# Side-chain swaps in a minibinder against a Mycobacteriaceae secreted protein

Our target was a secreted protein from Mycobacteriaceae: MCVNKFMWTGVLVGTAFSVAFTAHADPPKFPDLSADAPVNASDYTIDIPNPGRPPLPTVYFLTPDGVVCNYTSDQAQCSGNNLPAIPPAPSHPEAGITGVNWVGTTTGLKQTNESEPSRVIDGQPVKTLPPGHSITVNGITCGVDNSGITACKDPQGRGFVLSPHGSGWLPHM

We started from this 67-residue minibinder: MHREELEKALKTKDKEKIKKKIDEIKEVYGKKDEPFIRTLTNQLLLDENISDERFEKLVKELIEFLP

The predicted pose of the binder on its target:
Amino acid sequence: MCVNKFMWTGVLVGTAFSVAFTAHADPPKFPDLSADAPVNASDYTIDIPNPGRPPLPTVYFLTPDGVVCNYTSDQAQCSGNNLPAIPPAPSHPEAGITGVNWVGTTTGLKQTNESEPSRVIDGQPVKTLPPGHSITVNGITCGVDNSGITACKDPQGRGFVLSPHGSGWLPHM
Amino acid sequence: MHREELEKALKTKDKEKIKKKIDEIKEVYGKKDEPFIRTLTNQLLLDENISDERFEKLVKELIEFLP
């Protein structure tokens, strides 16, 4: 019954959830994404073969500093132990735990027991979103700048900022 | 197999039962380098504030990627 188990153990790690990884009073300022030049999301779409069914479109991009990001139908997320200003997720190889950080517009920062994200999807390298540009899928916009900052926000105002000077997760609406 | 099992779980409308099946799917496909299945399962398991409507929509999307 309980939510407490979802998580991976809502007991151990689940409680580290919601509060931002920096556990600080002030999240970083969210940059003005409307100043970025929009790209065509179709240029970042990889159609995954789906035998016997229509191909499934998926949208992936790399930030200029090499973070892998992608979309589901209603969330943008980035993952890896290379998220700016976020320490690598803890791992315990003897216990089979390989921690990887994961940040999503609706979930905030979480940690998963997975491999680092792939930079090649269906044999195609993930393309880099150039500095000063944004990409929008289903109303969810991610933008990257010349300073190593990546920020994503959904239509409800939820989102995150990845920055070498401090990363954070916006308050929910 | 996983598709049918997840479809059956979805019909129960029991979110915990559905999440249990999704966790099993993640264990299988997360190791097979199936990046989009991995992304959807992570969102479904980690989004603690997801509405029932959004949850069902994303489960249906996951089903489309399963054999």

Every structure and binding outcome here was predicted by computer rather than measured.

## 1. Arg38Asn + Leu46Tyr

The binder's Arg38 formed a salt bridge with target Glu114, while Leu46 rested against target Trp102 and Lys110. According to the prediction, this variant bound far worse than the parent sequence, our starting design. It had no reliable placement, perhaps through lost charge pairing, added bulk or both.

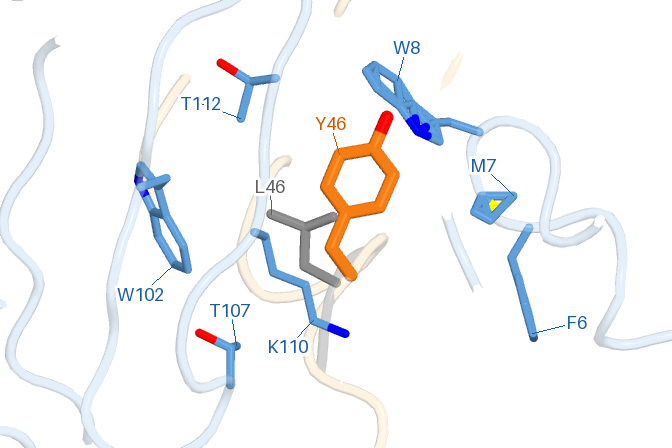
Leu46Tyr laid onto the parent's pose near target Trp102 and Lys110, with the old side chain gray, the new one orange and target residues blue. Only one of the repeated predictions is pictured each time, with dashes for its possible hydrogen bonds; the text follows the consensus of the predictions, so the two can differ.

## 2. Arg3Lys + Leu66Phe

Both binder positions met target Arg53, Arg3 by packing and Leu66 through a backbone hydrogen bond. These swaps likely made a much looser binder. No dependable complex emerged, so the contacts cannot tell us why.

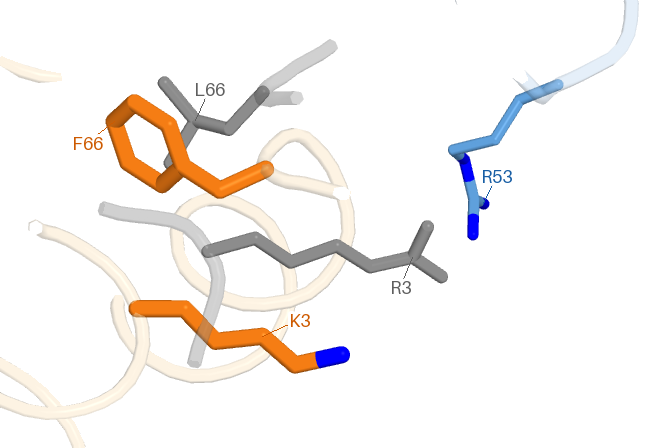
Arg3Lys + Leu66Phe beside target Arg53.

## 3. Lys57Asp + Pro67Glu

The binder's Lys57 only grazed target Ser73, and Pro67 had no lasting contact. Predicted affinity fell sharply, and the binding position became uncertain. Extra negative charge may have suited the region around target Asp74 poorly.

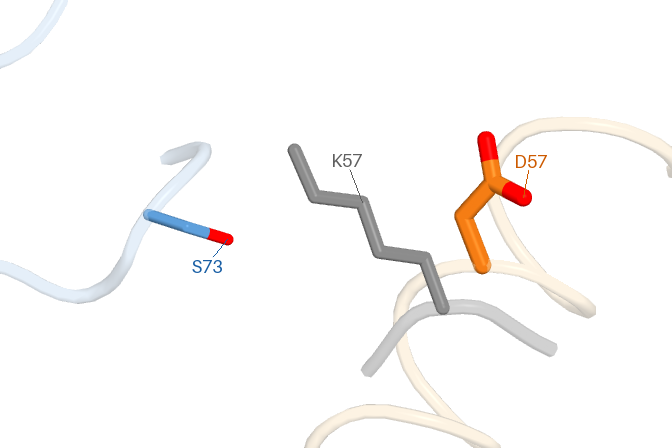
Lys57Asp near target Ser73.

## 4. Leu46Ile + Phe65Pro

Recall that Leu46 touched target Trp102 and Lys110; Phe65, in the binder's fourth helix, lay against target Leu56 and Thr58. This pair made for a far worse predicted binder, without a convincing fit. Proline may have disturbed the helix while removing aromatic packing, though isoleucine could share the blame.

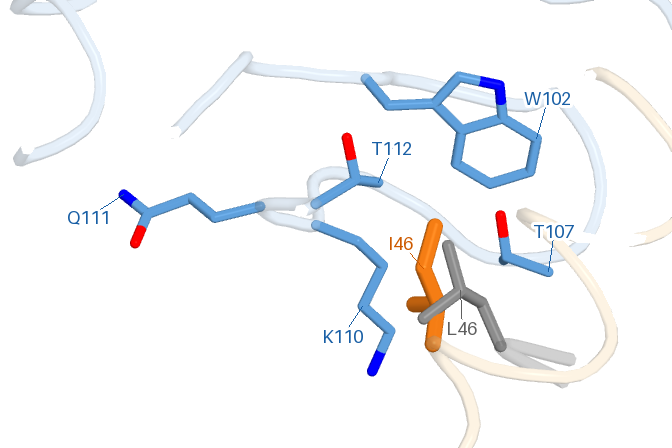
Leu46Ile near target Trp102 and Lys110.

## 5. Phe36Tyr + Thr39Ile

In the binder's third helix, Phe36 touched target Thr58, while Thr39 hydrogen-bonded to target Asn70 and contacted Gln77. The variant was predicted to bind about as well as the parent sequence. Tyr36 kept its contact, and Ile39 settled against target Tyr60 and Asn70, perhaps offsetting the lost hydrogen bond.

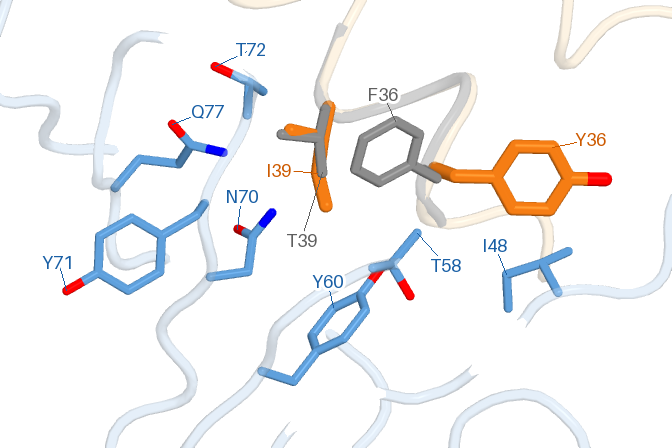
Phe36Tyr + Thr39Ile among target Thr58, Tyr60 and Asn70.

## 6. Phe36Tyr

Now take the tyrosine alone, which added a hydroxyl to the ring lying on target Thr58. Binding was likely neither tighter nor looser. Tyr36 gained a hydrogen bond to the backbone of target Tyr71, which may only have repaid the cost of taking the hydroxyl out of water.

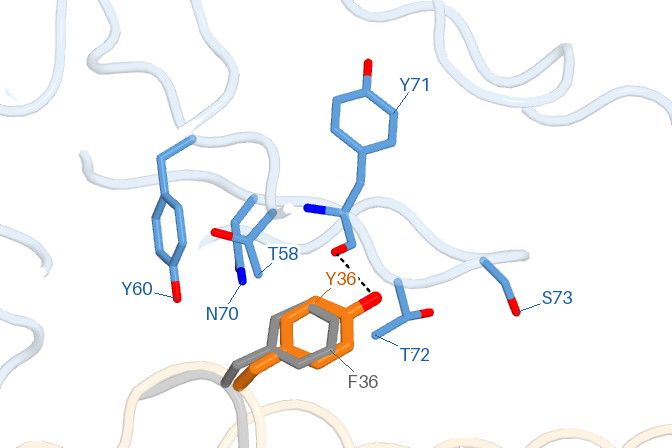
Phe36Tyr with target Thr58 and Tyr71.

## 7. Asn42His

The binder's Asn42 leaned on target Trp102 and hydrogen-bonded to Glu114. Computed affinity after this single swap was greatly reduced. No trustworthy arrangement was found, but the larger ring presumably could not reproduce the compact amide's fit.

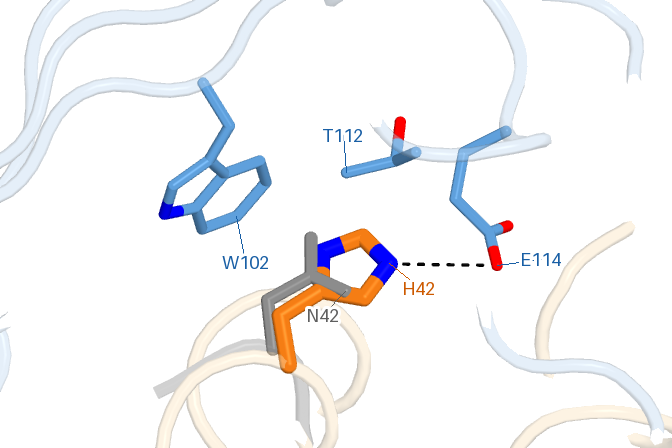
Asn42His near target Trp102, Thr112 and Glu114.

## 8. Thr39Ile + Phe65Tyr

Here we return to Thr39, bonded to target Asn70, and Phe65, resting on target Leu56 and Thr58. The swaps made for a worse binder in the model. Ile39 met target Tyr60 and Trp102, and Tyr65 bonded to target Pro57's backbone, but binder Lys26 lost its salt bridge to target Glu114. Since variant 5 tolerated Ile39, suspicion leaned toward Tyr65, without proof.

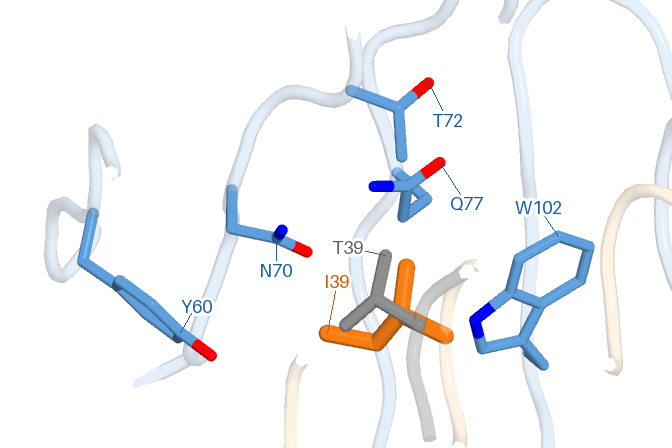
Thr39Ile near target Tyr60, Asn70 and Trp102.

## 9. Arg38Gln + Leu66Asp

Arg38 engaged target Glu114 and the Ser115 backbone, while Leu66's backbone bonded to target Arg53. The prediction had this variant binding far worse than the parent sequence, with no settled position. Both variants lacking Arg38 had fared badly, suggesting that it mattered, although neither changed it alone.

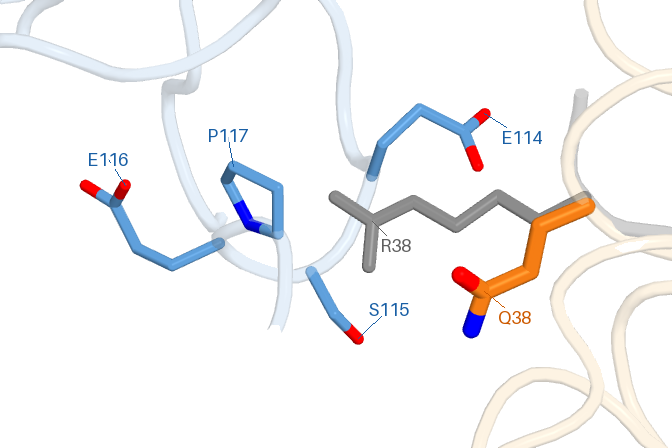
Arg38Gln beside target Glu114 and Ser115.

## 10. Arg54Lys

The binder's Arg54 had mixed company: a salt bridge with target Asp74 and a like charge nearby in target Arg158. Lysine likely left binding about as tight as before. The bridge disappeared while the like charges stayed close, so perhaps that bridge had contributed little.

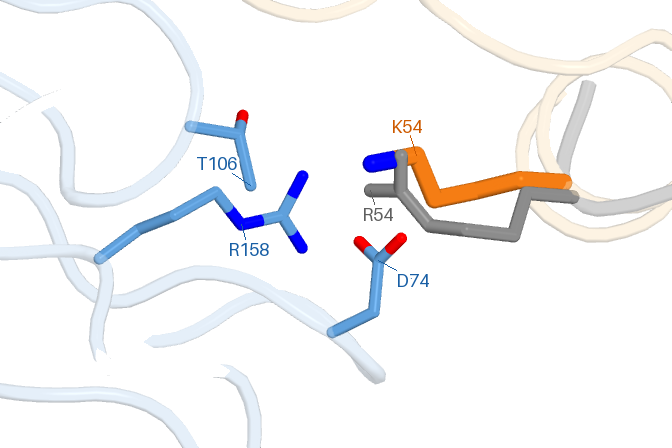
Arg54Lys with target Asp74 and Arg158.

## 11. Leu40Arg + Glu64Asp

Leu40 sat against target Thr72, and Glu64 merely brushed target Asn50, Arg53 and Leu56. Modelled affinity was reduced. Arg40 still reached Thr72, and Asp64's backbone bonded to Arg53, but binder Phe36 left target Thr58 and binder Thr39 lost its bond to target Asn70. The long, charged arginine may have unsettled its neighbours.

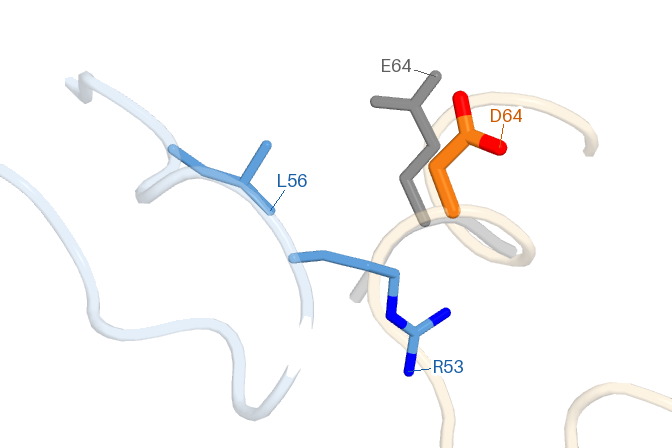
Glu64Asp near target Arg53 and Leu56.

## 12. Leu46Trp

What about a large ring where Leu46 met target Trp102 and Lys110? It made for a worse predicted binder. Trp46 additionally reached target Thr107 and Thr112, but binder Glu48 lost its salt bridge to Lys110, and the fourth helix lost some packing. The bulk apparently cost more elsewhere than it gained locally.

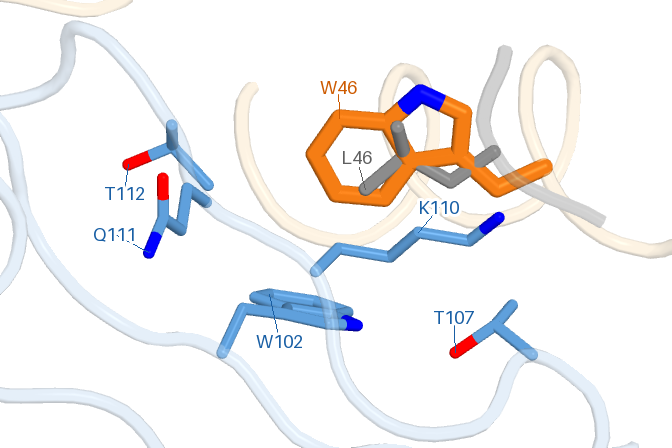
Leu46Trp among target Trp102, Thr107, Lys110 and Thr112.

## 13. Thr39Glu + Asn49Arg

Thr39 contacted target Asn70 and Gln77, whereas Asn49, in a binder loop, had no regular partner. By the prediction, this variant bound far worse than the parent sequence. It could not be placed reliably; burying a charge at position 39 was one plausible cause.

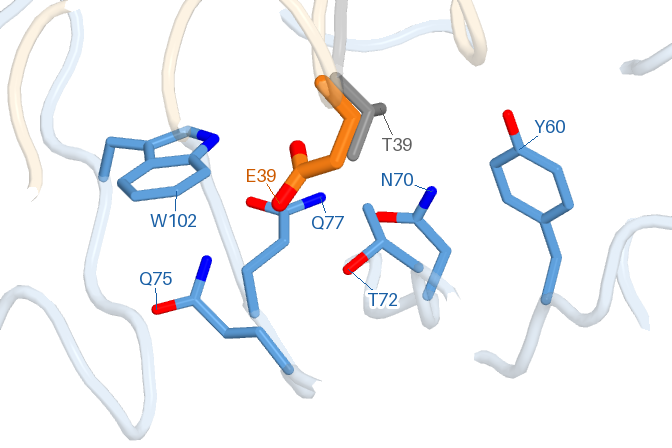
Thr39Glu laid onto the parent's pose near target Tyr60, Asn70 and Trp102.

## 14. Glu34His + Arg54Ser

Glu34 had no consistent target contact, while Arg54 lay near target Asp74 and Arg158. These swaps likely made a tighter binder, and both entered the parent sequence. Ser54 hydrogen-bonded to Asp74, His34 stayed unengaged, and binder Phe36 and Phe65 reached target Tyr71 and Ile48, respectively. Unlike lysine, serine removed the positive charge near Arg158, a plausible benefit, though His34 may also have contributed.

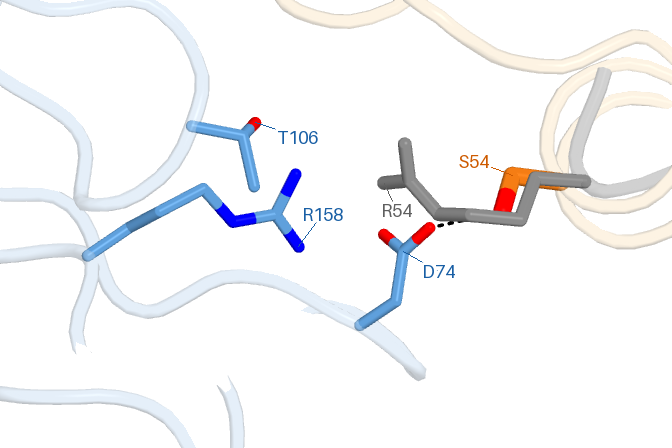
Arg54Ser with target Asp74 and Arg158.

## 15. Leu40Ile + Asn42His

In the new parent sequence, Leu40 touched target Thr72, and Asn42 engaged target Trp102 and Glu114. Expected affinity dropped steeply. Ile40 scarcely reached Thr72, while His42 lay against target Trp102 and Thr112 without the Glu114 bond. Given variant 7, histidine was the likelier culprit.

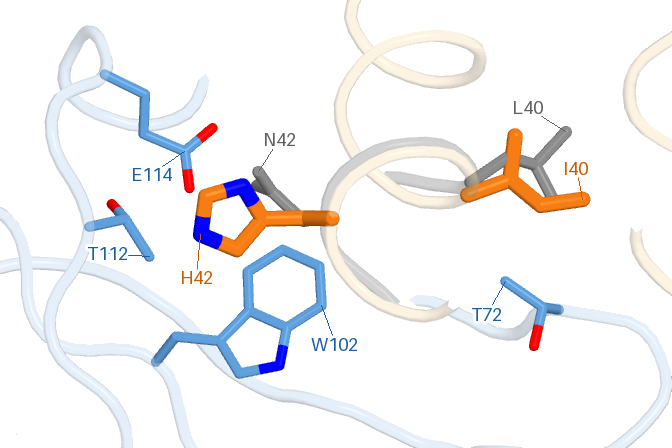
Leu40Ile + Asn42His near target Thr72, Trp102 and Glu114.

## 16. Gly30Lys

Gly30, in the binder's second helix, made no sustained contact with the target. Lysine made for a better predicted binder and joined the parent sequence. It lay against target Glu114, and its backbone hydrogen-bonded to that of target Ser115, although binder Arg38 lost its salt bridge. The new contacts may have helped, as may replacing a flexible glycine in a helix.

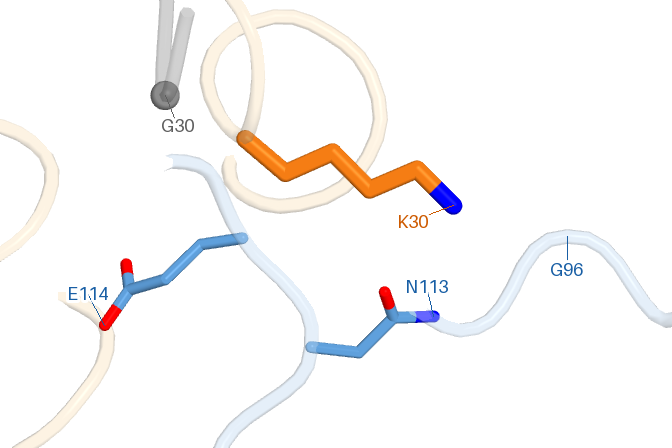
Gly30Lys beside target Asn113 and Glu114.

## 17. Leu40Asp + Gln43Tyr

Both binder residues touched target Thr72, and Gln43 hydrogen-bonded to it and to target Asp74. The pair likely made binding far looser. The binder shifted, with Asp40 bonding to target Ser73's backbone and Tyr43 resting on Asp74. Losing glutamine's bonds and bringing an acid near Asp74 could both have hurt.

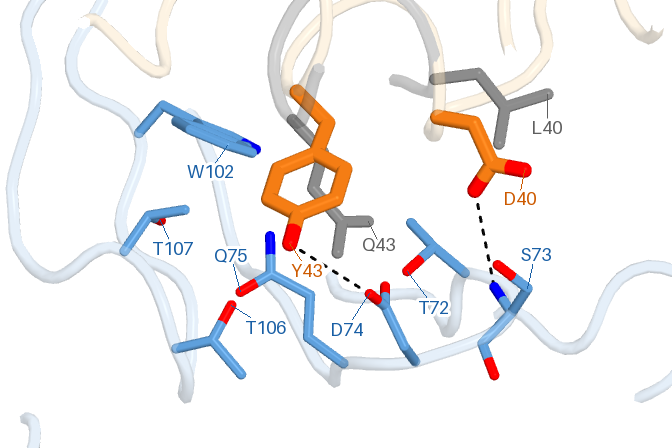
Leu40Asp + Gln43Tyr with target Thr72, Ser73 and Asp74.

## 18. Asp23Glu + Thr39Ile

Asp23 had no stable target partner; Thr39 bonded to target Asn70 and touched Gln77 and Trp102. Predicted affinity improved, and both swaps were kept. Glu23 stayed unengaged, while Ile39 nestled against target Tyr60, Asn70 and Trp102. Binder Arg38 regained its salt bridge, and Gln43 added a bond to target Gln75. Isoleucine plausibly suited those aromatic neighbours, but variants 5 and 8 showed no gain, so any benefit may have depended on the other swaps.

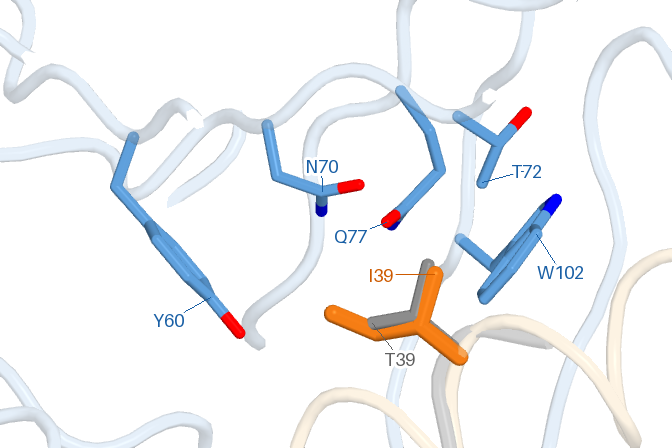
Thr39Ile among target Tyr60, Asn70 and Trp102.

## What this target wants

The best design was variant 18, carrying Asp23Glu + Gly30Lys + Glu34His + Thr39Ile + Arg54Ser and predicted to bind far better than the start: MHREELEKALKTKDKEKIKKKIEEIKEVYKKKDHPFIRILTNQLLLDENISDESFEKLVKELIEFLP

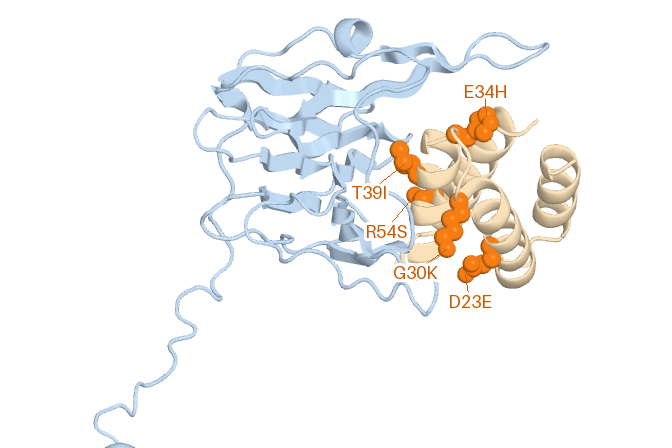
The whole final complex, with the target pale blue, the binder pale orange and side chains differing from the start as orange spheres.

The predictions favored an interface centred on the binder's third helix. That meant an aromatic ring at 36 against target Thr58 and Tyr60, an uncharged branched residue at 39, and leucines at 40 and 46 against target Thr72 and Trp102. Polar side chains lay among them, with Arg38 and Asn42 engaging target Glu114, and Gln43 bonding to target Thr72, Asp74 and Gln75.

Around that helix, they favored lysine at 30 and a small, neutral hydrogen-bonding residue at 54, while retaining Glu48 opposite target Lys110 and Phe65 on target Ile48 and Leu56.

They disfavored histidine at 42 and tryptophan at 46. Less certainly, because the swaps came in pairs, they argued against removing Arg38, placing charges at 39 or 40, and putting proline or tyrosine at 65.